The target was a DUF3015 domain-containing protein from Marinobacter, or possibly a single domain of it.

Target sequence: MTTGTLGCQTNQSVQSMAMYMDSNIDKVARDMSRGSGENLDTLAVLLGVDETDRDTFRKVLQDNFASIFPNADTTSGEAVDDIVALLEQNDALSKYVAA

Starting minibinder sequence: SPHDEKNLPISKKQAEVIKKIMEDAGGVEIEIDEKLENPILALNLLVQFIDKVEAKTSSKKERRRIYDKMIKRVKEFNPEVGEQLKNWVEILAN

Computed backbone of the complex, before any changes:
């Protein structure tokens, strides 16, 4: 578990998501833009998002698609950082990315 | 923010126009989801459009022609919306 004061993303679940993003960014972007799909649901599984929070997870990411993917050159690292920040700011979802 | 070009709020009236432009350009049918709220209304229309065009033709060149025609017509209607749709096509298609 990492502390928020260091700004590090060393949470093992976050690392697993980051690895998935690194290999699947285009598929994740498409599913995220829909708010549904296998690759978006895989992110939820890797983060351990409980079933009761899955709809909120999908909606938060879809609603913020433009911020997560501002252009075609967005790297997986940049996208992951933005996703983590968004989840940290949501009361129901912050526990899944907490250090 | 409502002024962020990356967050593209459109009215339901604008969504109807964009829907018709997309349907005409692609020869496809898409739907406005009345339950959706901004900022994702335009994004949802585009993703449906891309999905339907991909299902209709396997030719990357033909798909690009369809996307370019759609973007041009949307820019004529509303340049800001057309430019953002162009950006999203580059992220989401091909």
């Amino acid at each position: 578990m990492t502390t928020g004061t260091l700004g590090c993303q060393t949470n093992q679940s976050v690392q697993s998501m980051a690895m998935y993003m690194d290999s699947n960014i285009d598929k994740v972007a498409r599913d995220m833009s829909r708010g549904s799909g296998e690759n978006l649901d895989t992110l939820a599984v890797l983060l351990g998002v409980d079933e009761t929070d899955r709809d909120t997870f999908r909606k938060v990411l879809q609603d913020n698609f433009a911020s997560i993917f501002p252009n075609a050159d967005t790297t997986s690292g940049e996208a992951v950082d933005d996703i983590v920040a968004l989840l940290e700011q949501n009361d129901a979802l912050s526990k899944y990315v907490a250090a | 923010s409502p002024h962020d070009e990356k967050n593209l709020p459109i009215s339901k009236k604008q969504a109807e126009v964009i829907k018709k432009i997309m349907e005409d350009a692609g020869g496809v049918e898409i739907e406005i989801d009345e339950k959706l709220e901004n900022p994702i209304l335009a994004l949802n229309l585009l993703v449906q459009f891309i999905d339907k065009v991909e299902a209709k033709t396997s030719s990357k060149k033909e798909r690009r022609r369809i996307y370019d025609k759609m973007i041009k017509r949307v820019k004529e209607f509303n340049p800001e919306v057309g430019e953002q749709l162009k950006n999203w096509v580059e992220i989401l298609a091909n």

Nothing was tested at the bench, so all structures and all effects on binding described here are computed predictions.

The first mutant changed the binder's Lys6 to Val and Val47 to Ser. Predicted affinity fell. Lys6, in a loop, had rested against the target's Ala66 and Pro70, whereas the shorter valine only grazed Ala66 and Ser67. In the binder's second helix, Ser47 kept valine's contacts with the target's Ser33 and Arg34 and added a hydrogen bond to Ser33. That bond may not have repaid the nonpolar surface given up at the two positions.

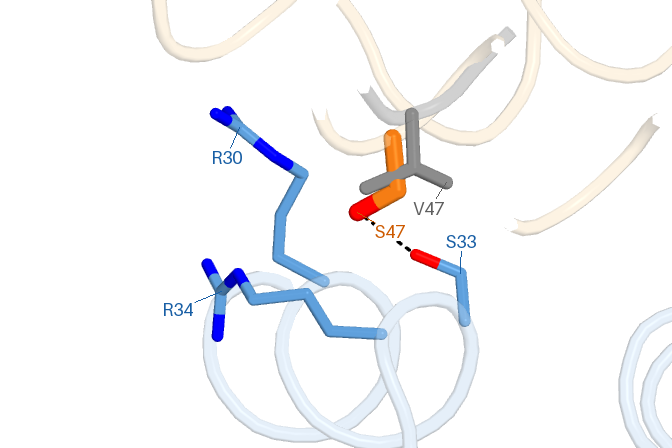
Val47 to Ser beside the target's Arg30, Ser33 and Arg34, with the old side chain in gray, the new one in orange and target residues in blue. The close-ups each come from a single predicted structure, whose polar contacts are dashed; some don't hold up in repeat predictions, and the text doesn't count them.

Replacing Ile40 with Val and Asp51 with Asn lowered predicted affinity sharply. Asp51, in the second helix, had formed salt bridges with the target's Arg30 and Arg34; the neutral asparagine instead hydrogen-bonded to the backbone of Ser33. The binder sat differently, and its loop residue 40 moved from the target's Gln62 and Asp63 to Ala66 and Pro70. Losing the charge that held the arginines was a plausible cause.

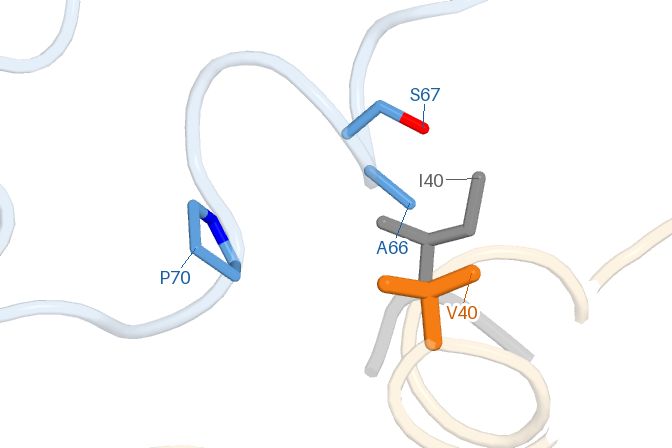
Ile40 to Val with the target's Ala66, Ser67 and Pro70, the old binder superimposed on the new pose.

The next mutant combined Leu43 to Ile, Glu54 to Arg and Glu90 to Trp. Predicted affinity dropped steeply, and the binder could not be placed reliably. Leu43, in the second helix, had lain against the target's Ser33 and Phe65, while Glu90, in the fourth, had only brushed Ala72. Glu54 had formed a salt bridge with the target's Arg30, so an arginine there probably turned attraction into repulsion.

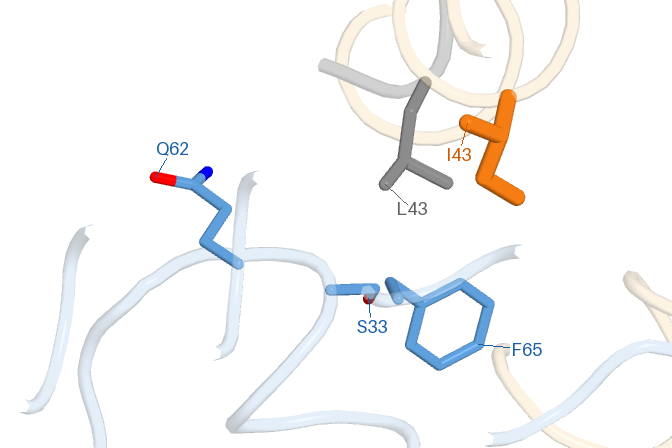
Leu43 to Ile near the target's Ser33, Gln62 and Phe65.

With Leu43 changed to Gln and Leu92 to Lys, predicted affinity fell a long way, and no dependable complex emerged. Both leucines had touched the target's Ser33 and Phe65. Leu92, in the fourth helix, had also contacted Ala29 and Arg30, hydrogen-bonding to the latter through its own backbone. Polar side chains likely suited this greasy patch poorly, and lysine would have brought a positive charge close to the target's Arg30.

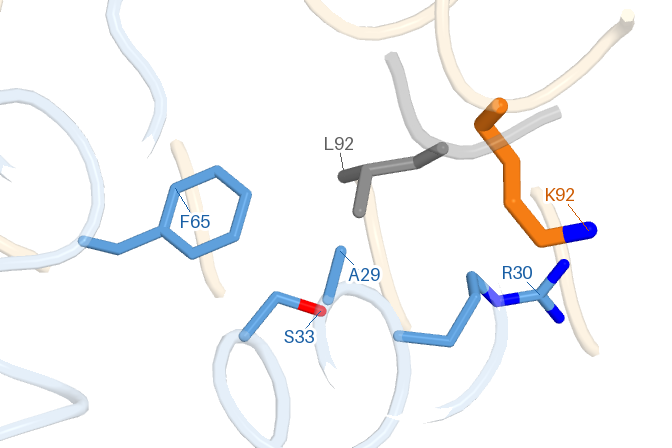
Leu92 to Lys among the target's Ala29, Arg30, Ser33 and Phe65, with the mutant overlaid on the earlier design's pose.

Ile40 to Tyr, together with Trp88 to Val, produced a large fall in predicted affinity and left the binding mode uncertain. Trp88, in the fourth helix, had leaned on the target's Phe65, which a small valine might not reach. Tyrosine may also have been too bulky for the place isoleucine had filled beside the target's Gln62 and Asp63.

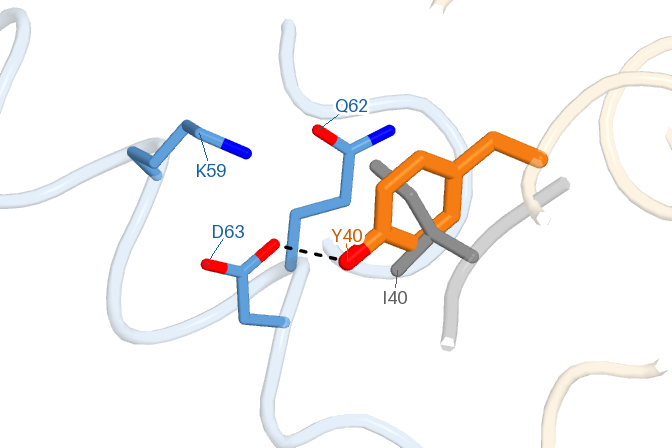
Ile40 to Tyr alongside the target's Lys59, Gln62 and Asp63.

Another mutant paired Leu43 to Glu with Glu90 to Tyr. Predicted affinity was far lower, with no trustworthy arrangement of the chains. Burying a carboxylate where leucine had met the target's Phe65 would be costly, since the charge would have to shed its water. This seemed a likelier cause than the change at Glu90, which had hardly engaged the target.

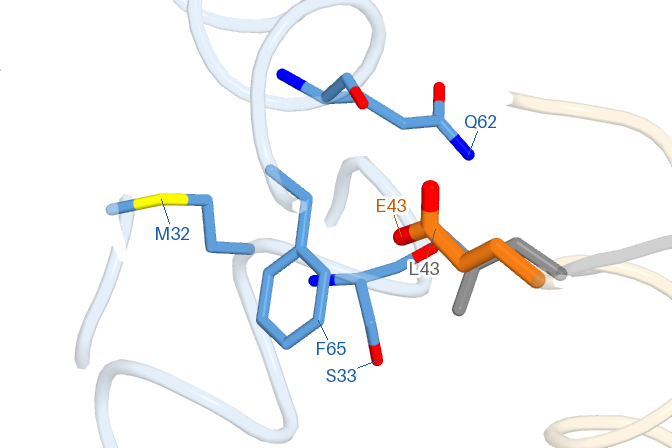
Leu43 to Glu amid the target's Met32, Ser33, Gln62 and Phe65.

Changing Lys6 to Phe, Asp51 to Gln and Asn87 to Ile cut predicted affinity heavily, and the model found no convincing placement. Glutamine lacked the charge for Asp51's salt bridges to the target's Arg30 and Arg34. Isoleucine could not supply the hydrogen bond from Asn87, in the fourth helix, to the backbone of the target's Pro70. Either loss could have mattered, as could a rigid ring where Lys6 had met the target's Ala66 and Pro70.

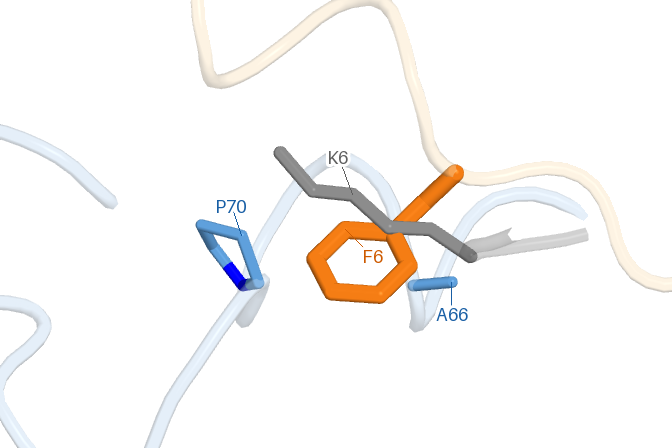
Lys6 to Phe next to the target's Ala66 and Pro70.

When Asp51 became Glu and Trp88 became Leu, predicted affinity again fell greatly and the docking was unresolved. Glutamate preserved the negative charge, but its extra length may have misaligned it with the target's Arg30 and Arg34. Leucine offered the target's Phe65 less surface than tryptophan had, and no aromatic ring. The two effects could not be separated.

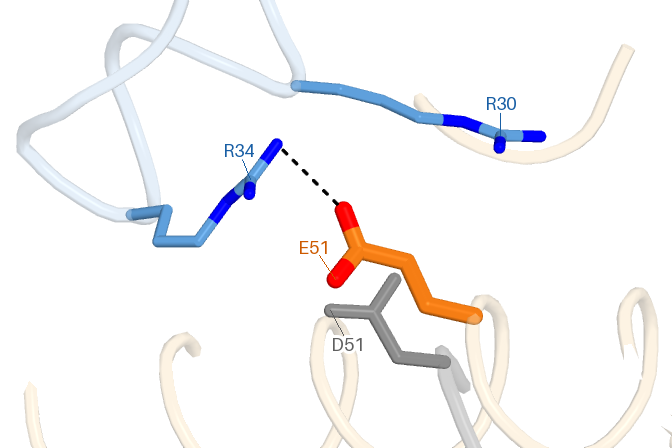
Asp51 to Glu facing the target's Arg30 and Arg34.

The replacements Glu37 to Asp and Ile40 to Val raised predicted affinity. Glu37, in a binder loop, had made no lasting contact, whereas aspartate formed a salt bridge with the target's Lys59, perhaps because the shorter side chain held its charge in a better position. Val40 stayed against the target's Gln62 but no longer reached Asp63. Its presence here suggested that Asp51 to Asn had driven the earlier loss in which it took part. This mutant became the current lead, and both replacements were carried forward.

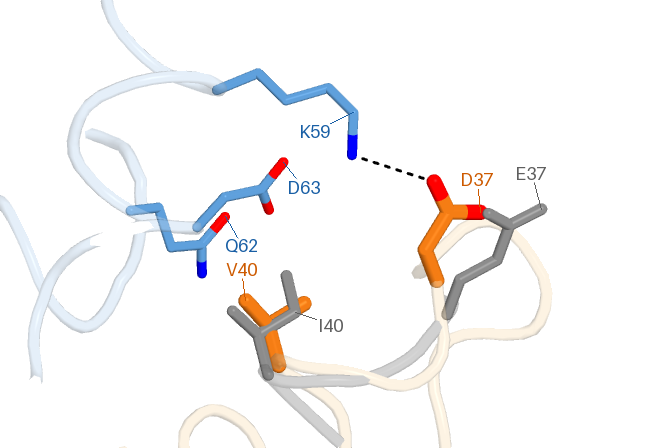
Ile40 to Val and Glu37 to Asp with the target's Lys59, Gln62 and Asp63.

On that background, Asp37 to Gln and Ile91 to Trp brought predicted affinity down steeply, leaving no credible pose. Neutral glutamine could not keep the salt bridge to the target's Lys59. Ile91, in the fourth helix, had nestled against the target's loop at Phe69, Asn71 and Ala72, where tryptophan may have been too large.

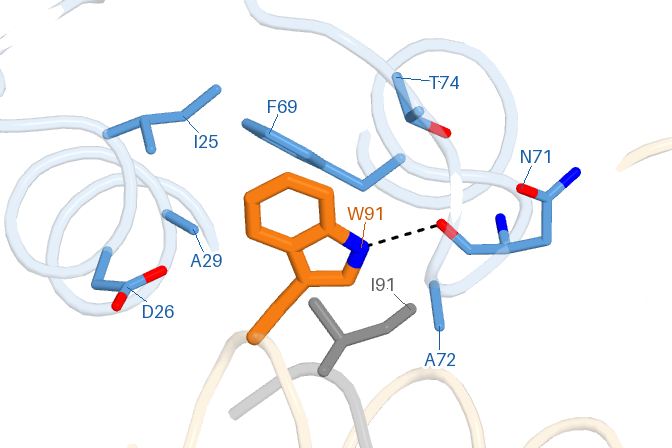
Ile91 to Trp surrounded by the target's Ile25, Asp26, Ala29, Phe69, Asn71, Ala72 and Thr74.

A triple mutant carried Asp37 to His, Ile50 to Arg and Leu92 to Phe. Its predicted affinity was far below the current lead's, and its position on the target was undetermined. Histidine removed the negative charge opposite the target's Lys59. Ile50, in the second helix, had skimmed the target's Arg30, which would tend to repel another arginine. Phenylalanine might also have crowded leucine's place among the target's Ala29, Arg30, Ser33 and Phe65.

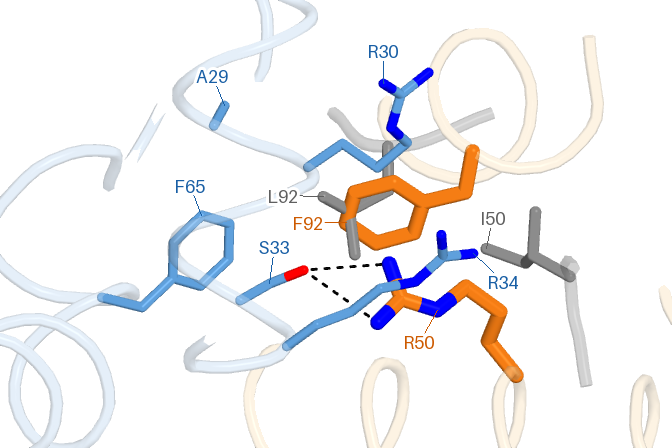
Leu92 to Phe and Ile50 to Arg near the target's Ala29, Arg30, Ser33, Arg34 and Phe65.

Predicted affinity declined when Val47 was changed to Leu and Glu90 to Asp. Leu47 touched the target's Ser33 and Arg34, where valine in the current lead had touched only Arg34, and residue 90 still just brushed Ala72. However, the binder's Asn87 lost its hydrogen bond to the backbone of the target's Pro70. A small shift in the fit may have cost more than the added contact gave.

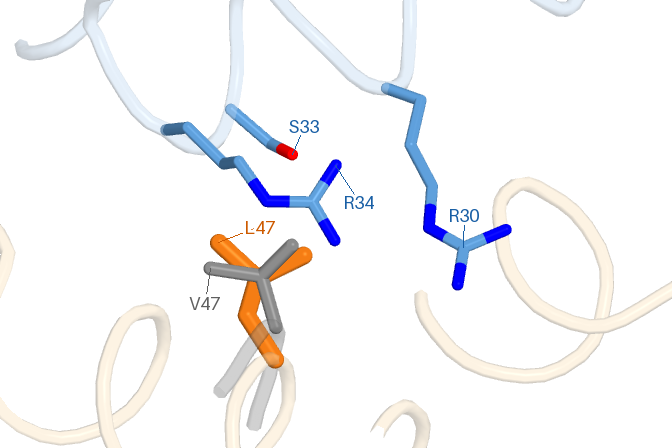
Val47 to Leu beside the target's Arg30, Ser33 and Arg34.

Near the binder's amino terminus, Asp4 was changed to Pro and Glu5 to Tyr, and predicted affinity rose. Neither original loop residue had held a steady contact. Tyr5 settled against the target's Ser67 and Pro70, a fitting site because aromatic rings stack well on proline. Pro4 made no lasting contact, though it may have stiffened the loop. Both replacements were kept in the current lead.

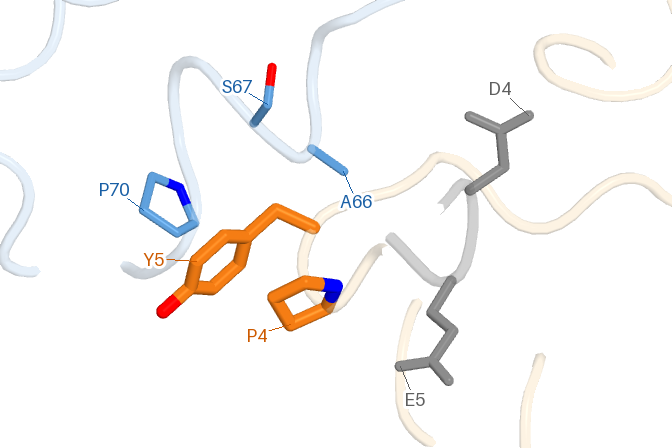
Glu5 to Tyr and Asp4 to Pro with the target's Ala66, Ser67 and Pro70, the old binder superimposed on the new pose.

The combination of Glu54 to Tyr, Gln84 to Lys and Trp88 to Phe caused a large drop in predicted affinity, and the complex could not be modelled with confidence. Tyrosine gave up the salt bridge to the target's Arg30. Phenylalanine remained aromatic but may have covered the target's Phe65 less fully than tryptophan. Gln84, in the fourth helix, had only grazed the target's Ala66, so its part was unclear.

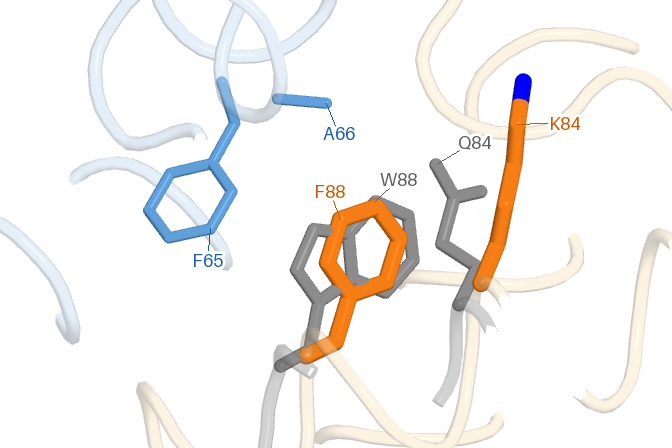
Trp88 to Phe and Gln84 to Lys by the target's Phe65 and Ala66.

Leu43 to Val with Val47 to Asp sent predicted affinity far down and yielded no reliable structure for the pair. Valine probably fell short of leucine's reach toward the target's Ser33 and Phe65. Aspartate at 47 might have seemed a match for the target's Arg34, but it removed a nonpolar contact and added charge one helical turn from the binder's own Asp51.

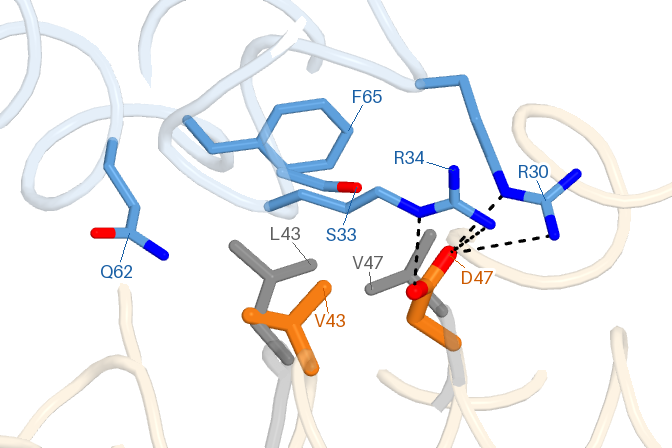
Val47 to Asp and Leu43 to Val with the target's Arg30, Ser33, Arg34, Gln62 and Phe65.

With Lys35 to Asp, Pro39 to Asn and Lys69 to Glu, predicted affinity went up. None of the old residues had steadily touched the target, and of the new ones only Asn39, in a loop, came lightly against its Asp63. Asp35, also in a loop, and Glu69, in the third helix, stayed clear. Elsewhere, Val47 gained contact with the target's Arg30, while Val40 lost a contact with Asp63 that had reappeared in the current lead. These small shifts did not clearly explain the rise; loop flexibility or overall charge may have contributed. All three replacements passed into the current lead.

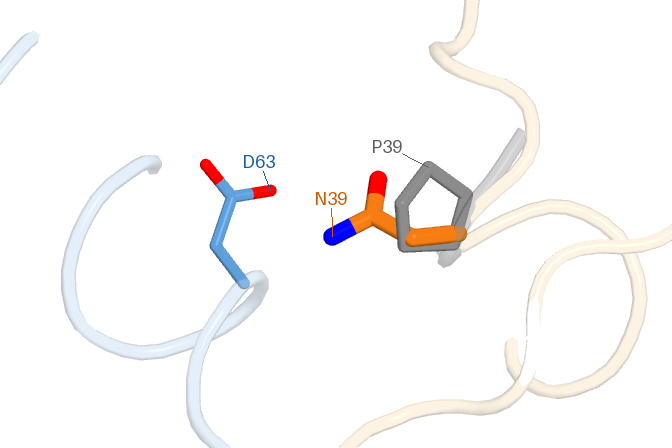
Pro39 to Asn near the target's Asp63.

Swapping Ile50 for Val and Gln84 for Ile made predicted affinity fall sharply. Residue 50 traded a faint contact with the target's Arg30 for an equally faint one with Arg34, and residue 84 lost its light touch on Ala66. Such peripheral changes did not account for so large a loss.

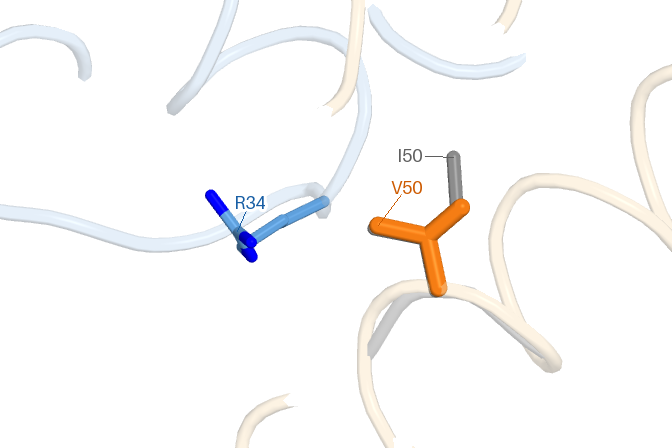
Ile50 to Val near the target's Arg34, the old binder superimposed on the new pose.

Changing Asp37 back to Glu and Glu90 to Leu greatly reduced predicted affinity. Aspartate had bridged to the target's Lys59 despite the like charge of nearby Asp63, but glutamate, as at the start, held no steady contact. Leu90 settled on the target's Ala72, Tyr5 gained a backbone hydrogen bond to Ser67, and Val40 regained Asp63. These gains apparently did not offset losing the salt bridge, Val47's contact with the target's Arg30, and Asn87's hydrogen bond to Pro70.

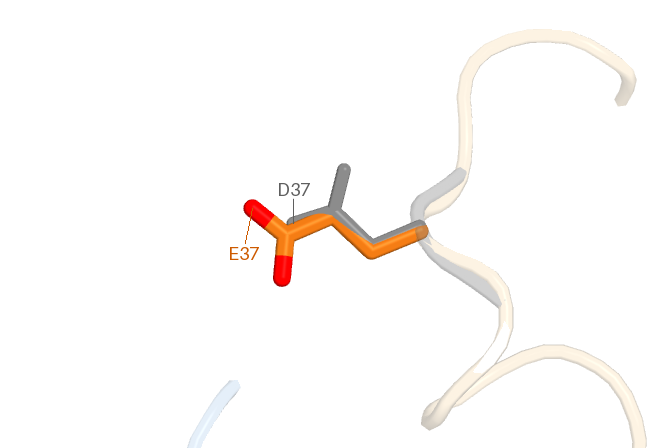
Asp37 to Glu, with the old binder superimposed on the new pose and no target residue close enough to be drawn.

The best design overall carried Asp4 to Pro, Glu5 to Tyr, Lys35 to Asp, Glu37 to Asp, Pro39 to Asn, Ile40 to Val and Lys69 to Glu. Its predicted affinity was far above that of the start, and its interface was modelled with confidence.

Final sequence: SPHPYKNLPISKKQAEVIKKIMEDAGGVEIEIDEDLDNNVLALNLLVQFIDKVEAKTSSKKERRRIYDEMIKRVKEFNPEVGEQLKNWVEILAN

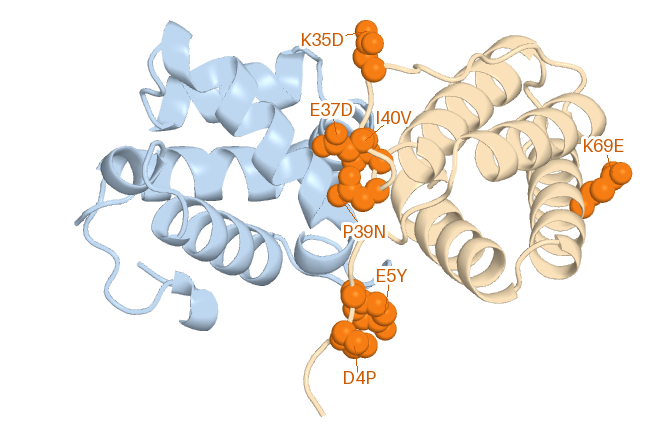
The whole final complex, with the target in pale blue, the binder in pale orange and side chains that differ from the start as orange spheres.

The predictions favored a nonpolar core flanked by acidic side chains. The binder's Leu43, Trp88 and Leu92 gathered around the target's Phe65, Ile91 met the loop at Phe69, Asn71 and Ala72, and the small Val47 lay against Arg30, Ser33 and Arg34. The binder's Asp51 paired with the target's Arg30 and Arg34, Glu54 with Arg30, and Asp37 with Lys59, where the short aspartate was preferred to glutamate. At the edges, the favored features were an aromatic Tyr5 on the target's Ala66 and Pro70, a compact Val40 on Gln62, and asparagines bonded to the target's backbone: Asn7 to Gln62, Asp63 and Ala66, and Asn87 to Pro70.

Because replacements always came in groups, the case for any single one was inferred. Taken together, the predictions argued against polar or resized side chains in the core, removing the acids, placing positive charge near the target's Arg30, and adding contact at the expense of Asn87's hydrogen bond. They favored leaving the contact residues of the binder's second and fourth helices intact and seeking gains in its loops.